Engineer: The surface this binder covers belongs to a YbjN domain-containing protein from Corynebacterium: a helix near the C-terminus, plus neighbouring strands and loops. The binder is a nanobody, numbered sequentially along its chain.

The target sequence is MATETPETTETFTPLSFERATKAFDELGWQYDANEKTQTLQTGFSGIGMQVKFLAPNVIVATTVAVDAVKADRFEKLMAWARDYNLNNAYPSVSAFQDKENDLAALGVAYTMPGYWDYTEEQFRAHLTSAIDGVVNTCLAFLETFAPDVHQQVTQAQQQA

The starting nanobody is QVQLQESGGGLVQAGGSLRLSCAASGSTSGINIYGWYRQAPGKQRELVAVISGGRTNYADSVKGRFTISRDNAKNTVYLQMDSLRPEDTAVYYCNALDTYGGLTSYWGQGTQVTVSS

The two are predicted to dock like this:
Amino acid sequence: MATETPETTETFTPLSFERATKAFDELGWQYDANEKTQTLQTGFSGIGMQVKFLAPNVIVATTVAVDAVKADRFEKLMAWARDYNLNNAYPSVSAFQDKENDLAALGVAYTMPGYWDYTEEQFRAHLTSAIDGVVNTCLAFLETFAPDVHQQVTQAQQQA
Amino acid sequence: QVQLQESGGGLVQAGGSLRLSCAASGSTSGINIYGWYRQAPGKQRELVAVISGGRTNYADSVKGRFTISRDNAKNTVYLQMDSLRPEDTAVYYCNALDTYGGLTSYWGQGTQVTVSS
Repeated sequence: MATETPETTETFTPLSFERATKAFDELGWQYDANEKTQTLQTGFSGIGMQVKFLAPNVIVATTVAVDAVKADRFEKLMAWARDYNLNNAYPSVSAFQDKENDLAALGVAYTMPGYWDYTEEQFRAHLTSAIDGVVNTCLAFLETFAPDVHQQVTQAQQQA
Repeated sequence: QVQLQESGGGLVQAGGSLRLSCAASGSTSGINIYGWYRQAPGKQRELVAVISGGRTNYADSVKGRFTISRDNAKNTVYLQMDSLRPEDTAVYYCNALDTYGGLTSYWGQGTQVTVSS
């Protein structure tokens, strides 16, 4: 006796930190959670990142700070970031300068707006797309600014 | 913070062997990827070998001659260099990537390898 389809019982709920941890658990993804800061720390394809709940939004973000990108390359990084944002719908990128440590770094972020509710399928699909976008953006940055680190990361993911 | 200390460099005749070690200390739990790089005078630093989990990869110039390995109990990464050639002469650097929560690169101070003809 067939009884039902999932689409007739779809539930829309607000975003929360607990939805992010539950999605990670169900997908079998490893993470460390900090309940006080509402932040998951995790990594995909050799790219570390955070998933943070900053009410009402869920933010997927990372910072890439490698020695090969020195502070004297900051203007090139700003130009790259501007062009990236103009040509790509997501994620957003920002150039940072840390003059004290002579570094330029890239911030990469995608915000899932939480001013409306999501089904579980919508949330999971959106979260996966955000993670993929952050990974691909970080790899594109490394290819341009630290090609040796790009090689190190990509070769670590391959069988020899 | 992570500190990397290389050792095992030195002078060797062509055809000889050396084993480099890289001991990692500090907050090492997020390190997933180790690499060995080398830099000859006047050249760019190049990636020689990488290890992540059970996976390894090598630059074409060293395949079959060099072997990267890891001892997790000792937090140490090795580079076994066999059939050494004068063109292998360089400062060898250990690198570690902390890939958890972000991407942060750590470098050792380097160890000199000199291969005489």

Analyst: Every structure, gain, loss and neutral result here is computed, not measured. Initially, the binder's framework, CDR1 and CDR2 meet the target's helix around Q152 and A156, while CDR3 pairs with strands at G48 and T63 to A65. Each mutant is compared with its parent, the best design so far.

Engineer: How is binding affected by R55→Y + S105→Y?

Analyst: Very negatively, in the prediction. The binder's R55, in CDR2, hydrogen-bonds to the backbone of target A156, and its S105, in CDR3, rests against target V66. With both tyrosines, no reliable complex emerges, and either could be responsible.

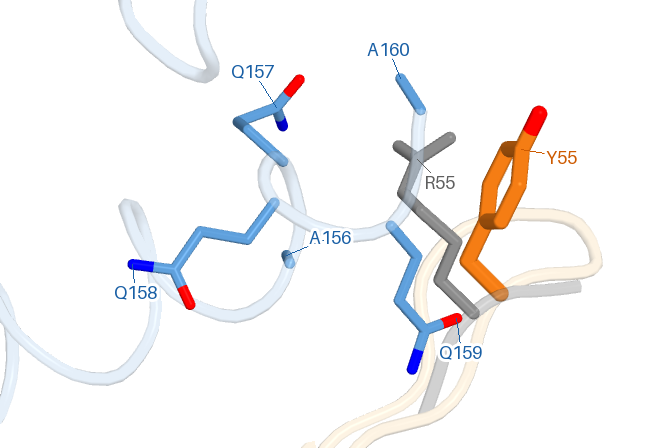
R55→Y near target A156 to A160, with the old side chain gray, the new one orange and target residues blue. Throughout, dashed lines are the polar contacts of just the one model drawn; the text goes by what most predictions agree on, which may be fewer bonds.

Engineer: Is Y100→N + L103→R likely to strengthen binding?

Analyst: No, it probably weakens it greatly. In the parent's CDR3, Y100 lies against target Y31, D32, Q41 and T42, while L103 touches target V64 and L142. The mutant's placement is uncertain. Arginine plausibly suits that hydrophobic patch poorly, but the replacements aren't separated.

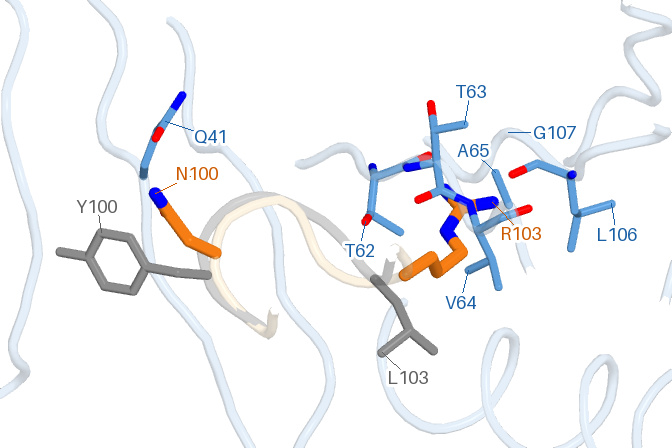
Y100→N + L103→R laid onto the parent's pose, near target Q41 and T62 to A65.

Engineer: Explain what N57→I + Y100→W does.

Analyst: It impairs predicted binding, leaving no trustworthy pose. The binder's N57, in CDR2, hydrogen-bonds to the backbone of target Q155 and Q158, which isoleucine's side chain cannot do. Tryptophan also adds bulk at 100, so the cause stays open.

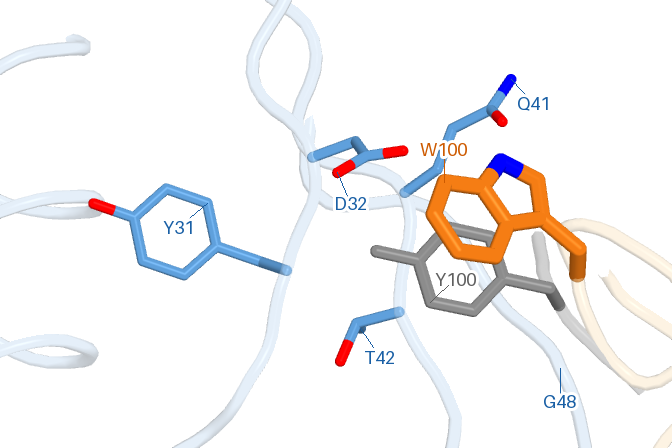
Y100→W laid onto the parent's pose, near target Y31, D32, Q41 and T42.

Engineer: Good or bad for binding: G35→A + R55→M?

Analyst: Bad, as modelled. The binder's G35, in CDR1, only grazes target Q152, and methionine lacks the polar tip with which R55 can bond to target A156. The mutant can't be placed with confidence, and neither replacement can be singled out.

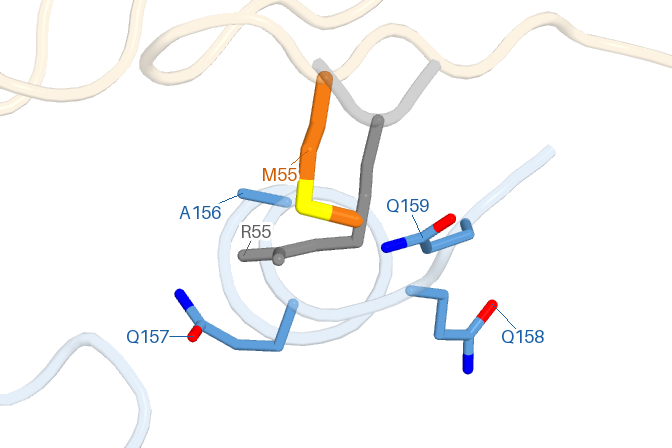
R55→M beside target A156 to Q159.

Engineer: Is S105→Y alone bad news?

Analyst: Yes, predicted binding suffers badly, and no dependable pose remains. Serine fits against target V66, where a large ring may lack room. This replacement could account for the earlier double-tyrosine loss by itself, so R55→Y remains unjudged.

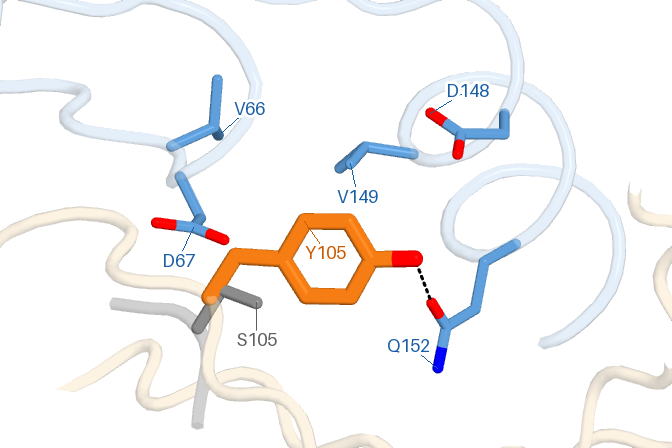
S105→Y with target V66, D67, D148, V149 and Q152.

Engineer: What does Y34→W + L97→V do to affinity?

Analyst: It sharply reduces predicted affinity. The binder's Y34, in CDR1, hardly reaches target Q152, whereas L97, in CDR3, sits against both V149 and Q152. The shorter valine might leave a gap, but with both replaced and the pose unresolved, that is conjecture.

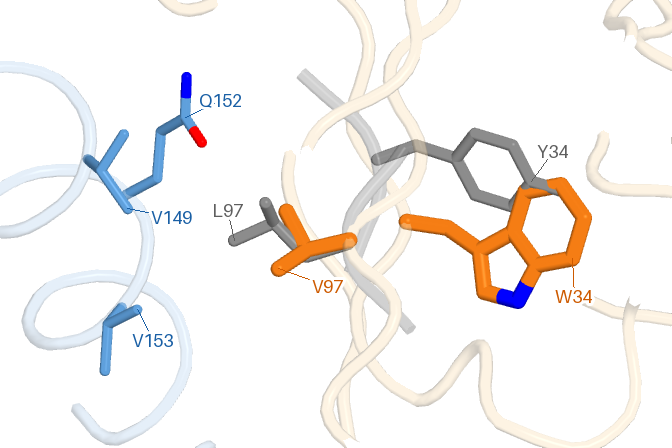
Y34→W + L97→V near target V149, Q152 and V153.

Engineer: How does Y34→F affect binding?

Analyst: Positively, by the computation, and this mutant becomes the parent. Removing the hydroxyl leaves the same glancing contact with target Q152. Elsewhere, the binder's R55, N57 and Y100 lose touch with target Q159, A160 and Y31, respectively. The contacts don't explain the gain.

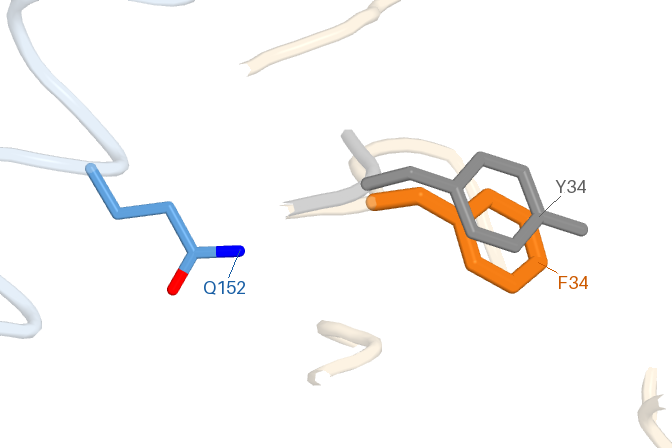
Y34→F beside target Q152.

Engineer: Is I33→R likely to strengthen binding?

Analyst: No, it probably weakens it severely. The binder's I33, in CDR1, lies on target Q152 and A156. The mutant docks differently, with arginine forming a salt bridge to target D67 and touching the target's L103. A long, charged side chain seems ill-suited to the original helix contact, and the new salt bridge doesn't compensate.

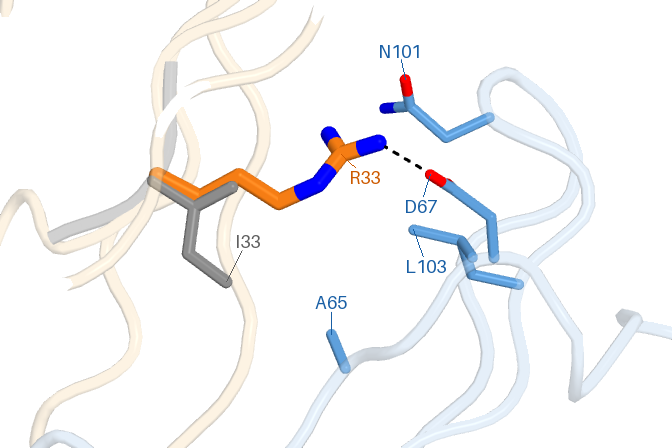
I33→R near target A65, D67, N101 and L103, with the old binder laid onto the new pose.

Engineer: Explain what S105→Y does on this parent.

Analyst: It heavily impairs modelled binding again. Here the binder's serine touches target V66 and hydrogen-bonds to the backbone of D67, while tyrosine yields no credible complex. The repeated loss suggests limited space at this position.

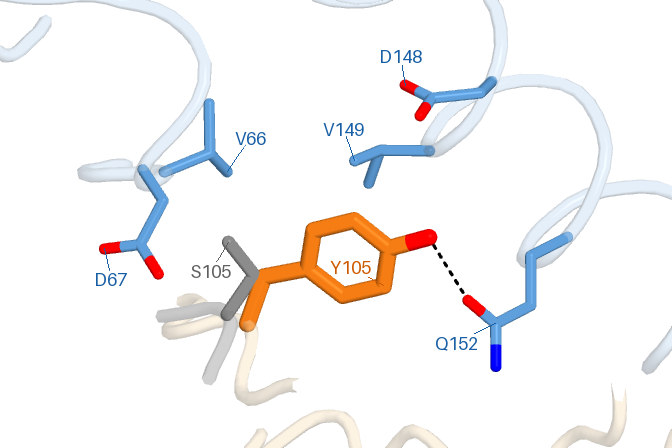
S105→Y in the F34 background, with target V66, D67, D148, V149 and Q152.

Engineer: Good or bad: S52→F?

Analyst: Bad, according to the prediction. The binder's S52, in CDR2, rests on target A156. Phenylalanine keeps that contact and reaches Q157, while binder V50 gains target Q155. The added contacts don't explain the loss, though a bulky ring may sit awkwardly at this largely polar helix end.

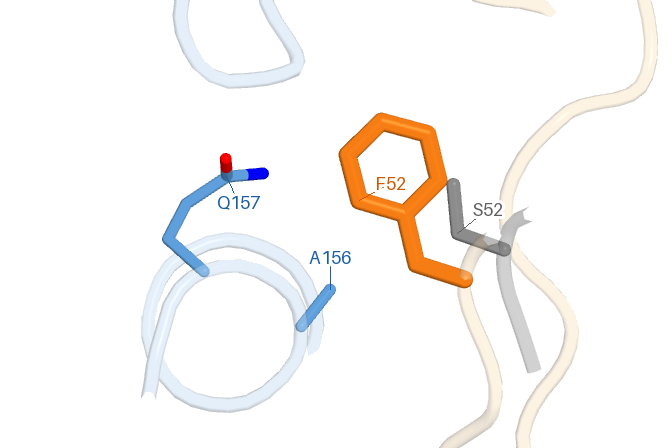
S52→F beside target A156 and Q157.

Engineer: Is N57→F bad news for binding?

Analyst: Yes, the computed loss is large, with no convincing pose. The parent's N57 touches target Q155 and hydrogen-bonds to Q158. Phenylalanine, like isoleucine earlier, offers no side-chain hydrogen bond, which suggests this position needs a polar group.

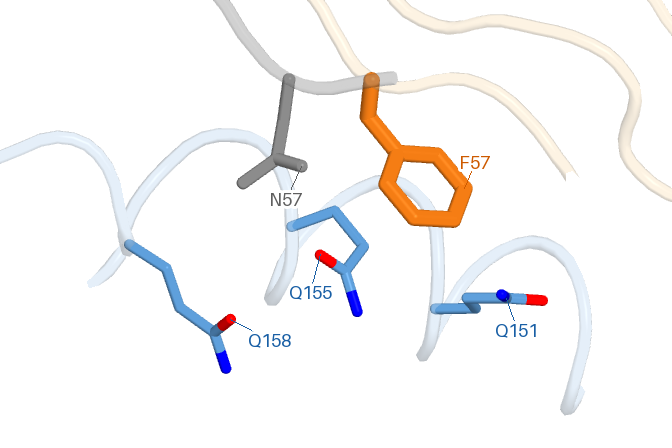
N57→F near target Q151, Q155 and Q158.

Engineer: What does T104→I + S105→A do to affinity?

Analyst: It raises predicted affinity, and both replacements carry forward. In CDR3, isoleucine only brushes target A65, as threonine does. Alanine stays against target V66, and a backbone-to-backbone hydrogen bond with A65 replaces serine's bond to D67. Binder T99 and W107 lose their packing with target G46 and D67, respectively. Better strand pairing may be the reason, though the credit belongs to the pair.

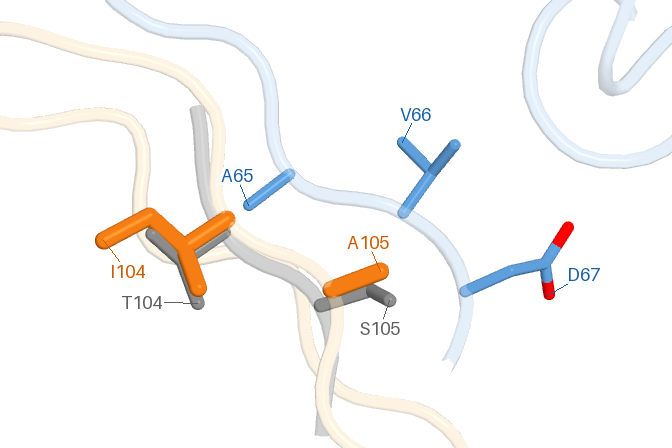
T104→I + S105→A alongside target A65, V66 and D67.

Engineer: How is binding affected by L97→I + Y100→E?

Analyst: Very negatively, as modelled, and the pose becomes uncertain. The parent's L97 rests on target V149 and Q152, and its Y100 hydrogen-bonds to target D32. Isoleucine branches closer to the backbone, while glutamate brings negative charge near an aspartate. Either might be costly.

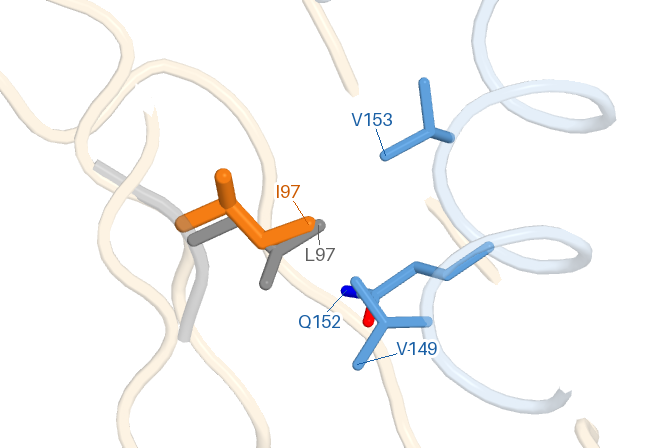
L97→I near target V149, Q152 and V153.

Engineer: Is F34→Q likely to strengthen binding?

Analyst: No, it's probably neutral, so the parent keeps F34. Glutamine skims target Q152 just as phenylalanine does, and binder R55 regains its bond to the backbone of target A156. Position 34 apparently doesn't require a ring.

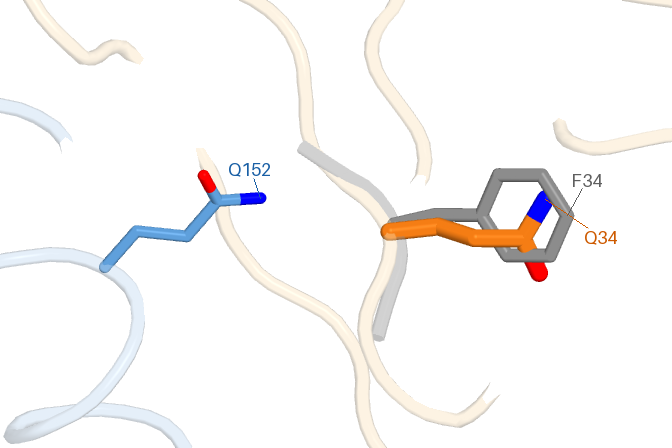
F34→Q beside target Q152.

Engineer: Explain what F34→W + Y100→R does.

Analyst: It enhances predicted binding, making this mutant the parent. Tryptophan still has only marginal contact with target Q152. At 100, tyrosine's contacts with target D32 and Q41 give way to a hydrogen bond from arginine's backbone to Q41. Binder R55 recovers its bond to target A156, and T99 gains backbone pairing with target G48. Positive charge might suit the vicinity of D32, but no salt bridge appears, and neither replacement is isolated.

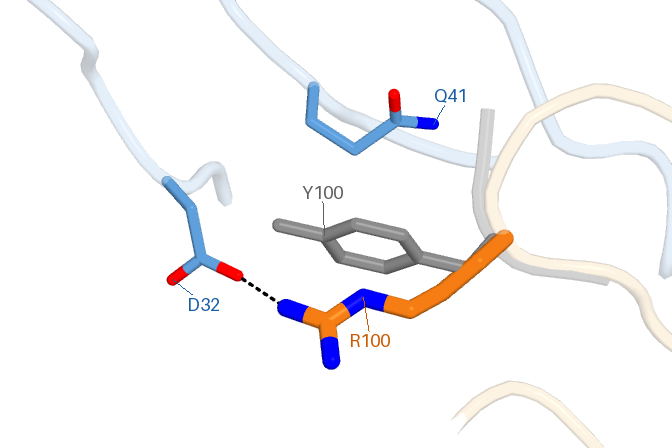
Y100→R near target D32 and Q41.

Engineer: Good or bad for binding: G102→P?

Analyst: Very bad, in the model, with no reliable placement. The binder's G102, in CDR3, pairs backbone to backbone with target G48. Proline lacks an amide hydrogen and restricts the chain's shape, so it probably disrupts that pairing.

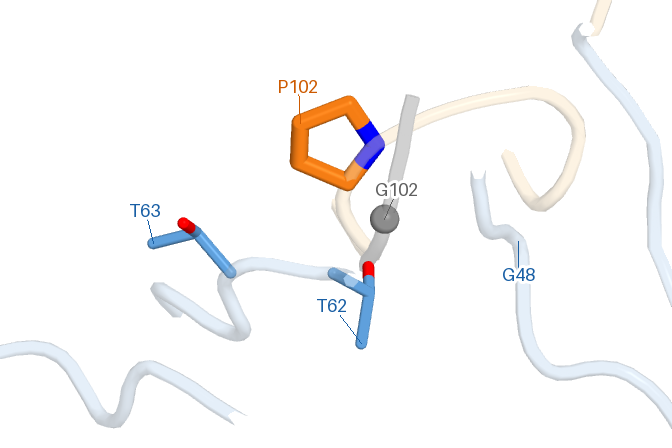
G102→P near target G48, T62 and T63.

Engineer: Is W34→Y + I104→T bad news?

Analyst: Yes, predicted binding suffers when these positions return to their starting residues. Position 34 stays at the fringe of target Q152 either way. In this parent, I104 lies against target A65, which threonine scarcely reaches. That looser contact may contribute, but so may Y34, which earlier fares worse than phenylalanine.

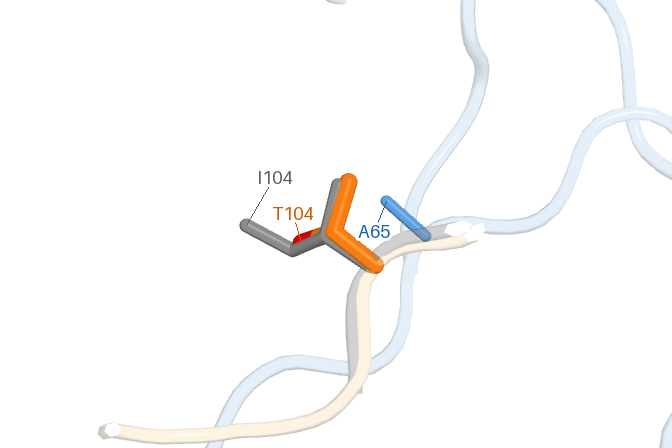
I104→T beside target A65.

Engineer: Which design comes out best overall?

Analyst: The one carrying Y34→W + Y100→R + T104→I + S105→A. It is predicted to bind far better than the starting nanobody, with a confidently modelled interface.

Its sequence is QVQLQESGGGLVQAGGSLRLSCAASGSTSGINIWGWYRQAPGKQRELVAVISGGRTNYADSVKGRFTISRDNAKNTVYLQMDSLRPEDTAVYYCNALDTRGGLIAYWGQGTQVTVSS

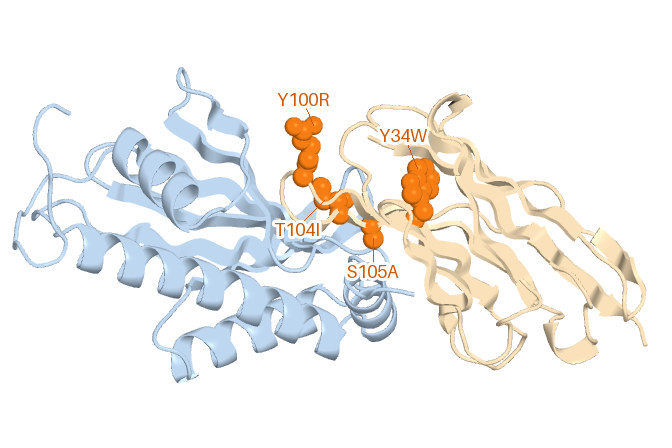
The final complex, with the target pale blue, the binder pale orange and the side chains that differ from the start as orange spheres.

Engineer: So what does this target want from a binder?

Analyst: On the helix, the predictions favor hydrophobic I33 and L97 around target Q152, small S52 against A156, and polar N57 by Q155. The binder's Y37 and N95 hydrogen-bond to target Q152, L47 and V50 rest against it, and R45 forms a salt bridge with target D148, although those positions are never varied.

Along the strands, they favor a CDR3 that pairs through its backbone: T99 and G102 with target G48, L103 with T63 and A65, and A105 with A65. The binder's L103 also covers hydrophobic I47, V64 and L142 on the target. Position 105 does best small, with isoleucine beside it at 104. W34 and R100 are favored together, with their separate contributions unknown.

The clearest things to avoid are arginine at 33, phenylalanine at 52 or 57, proline at 102 and tyrosine at 105. Overall, the predictions favor preserving the backbone pairing and keeping bulky rings out of the small and polar contact positions.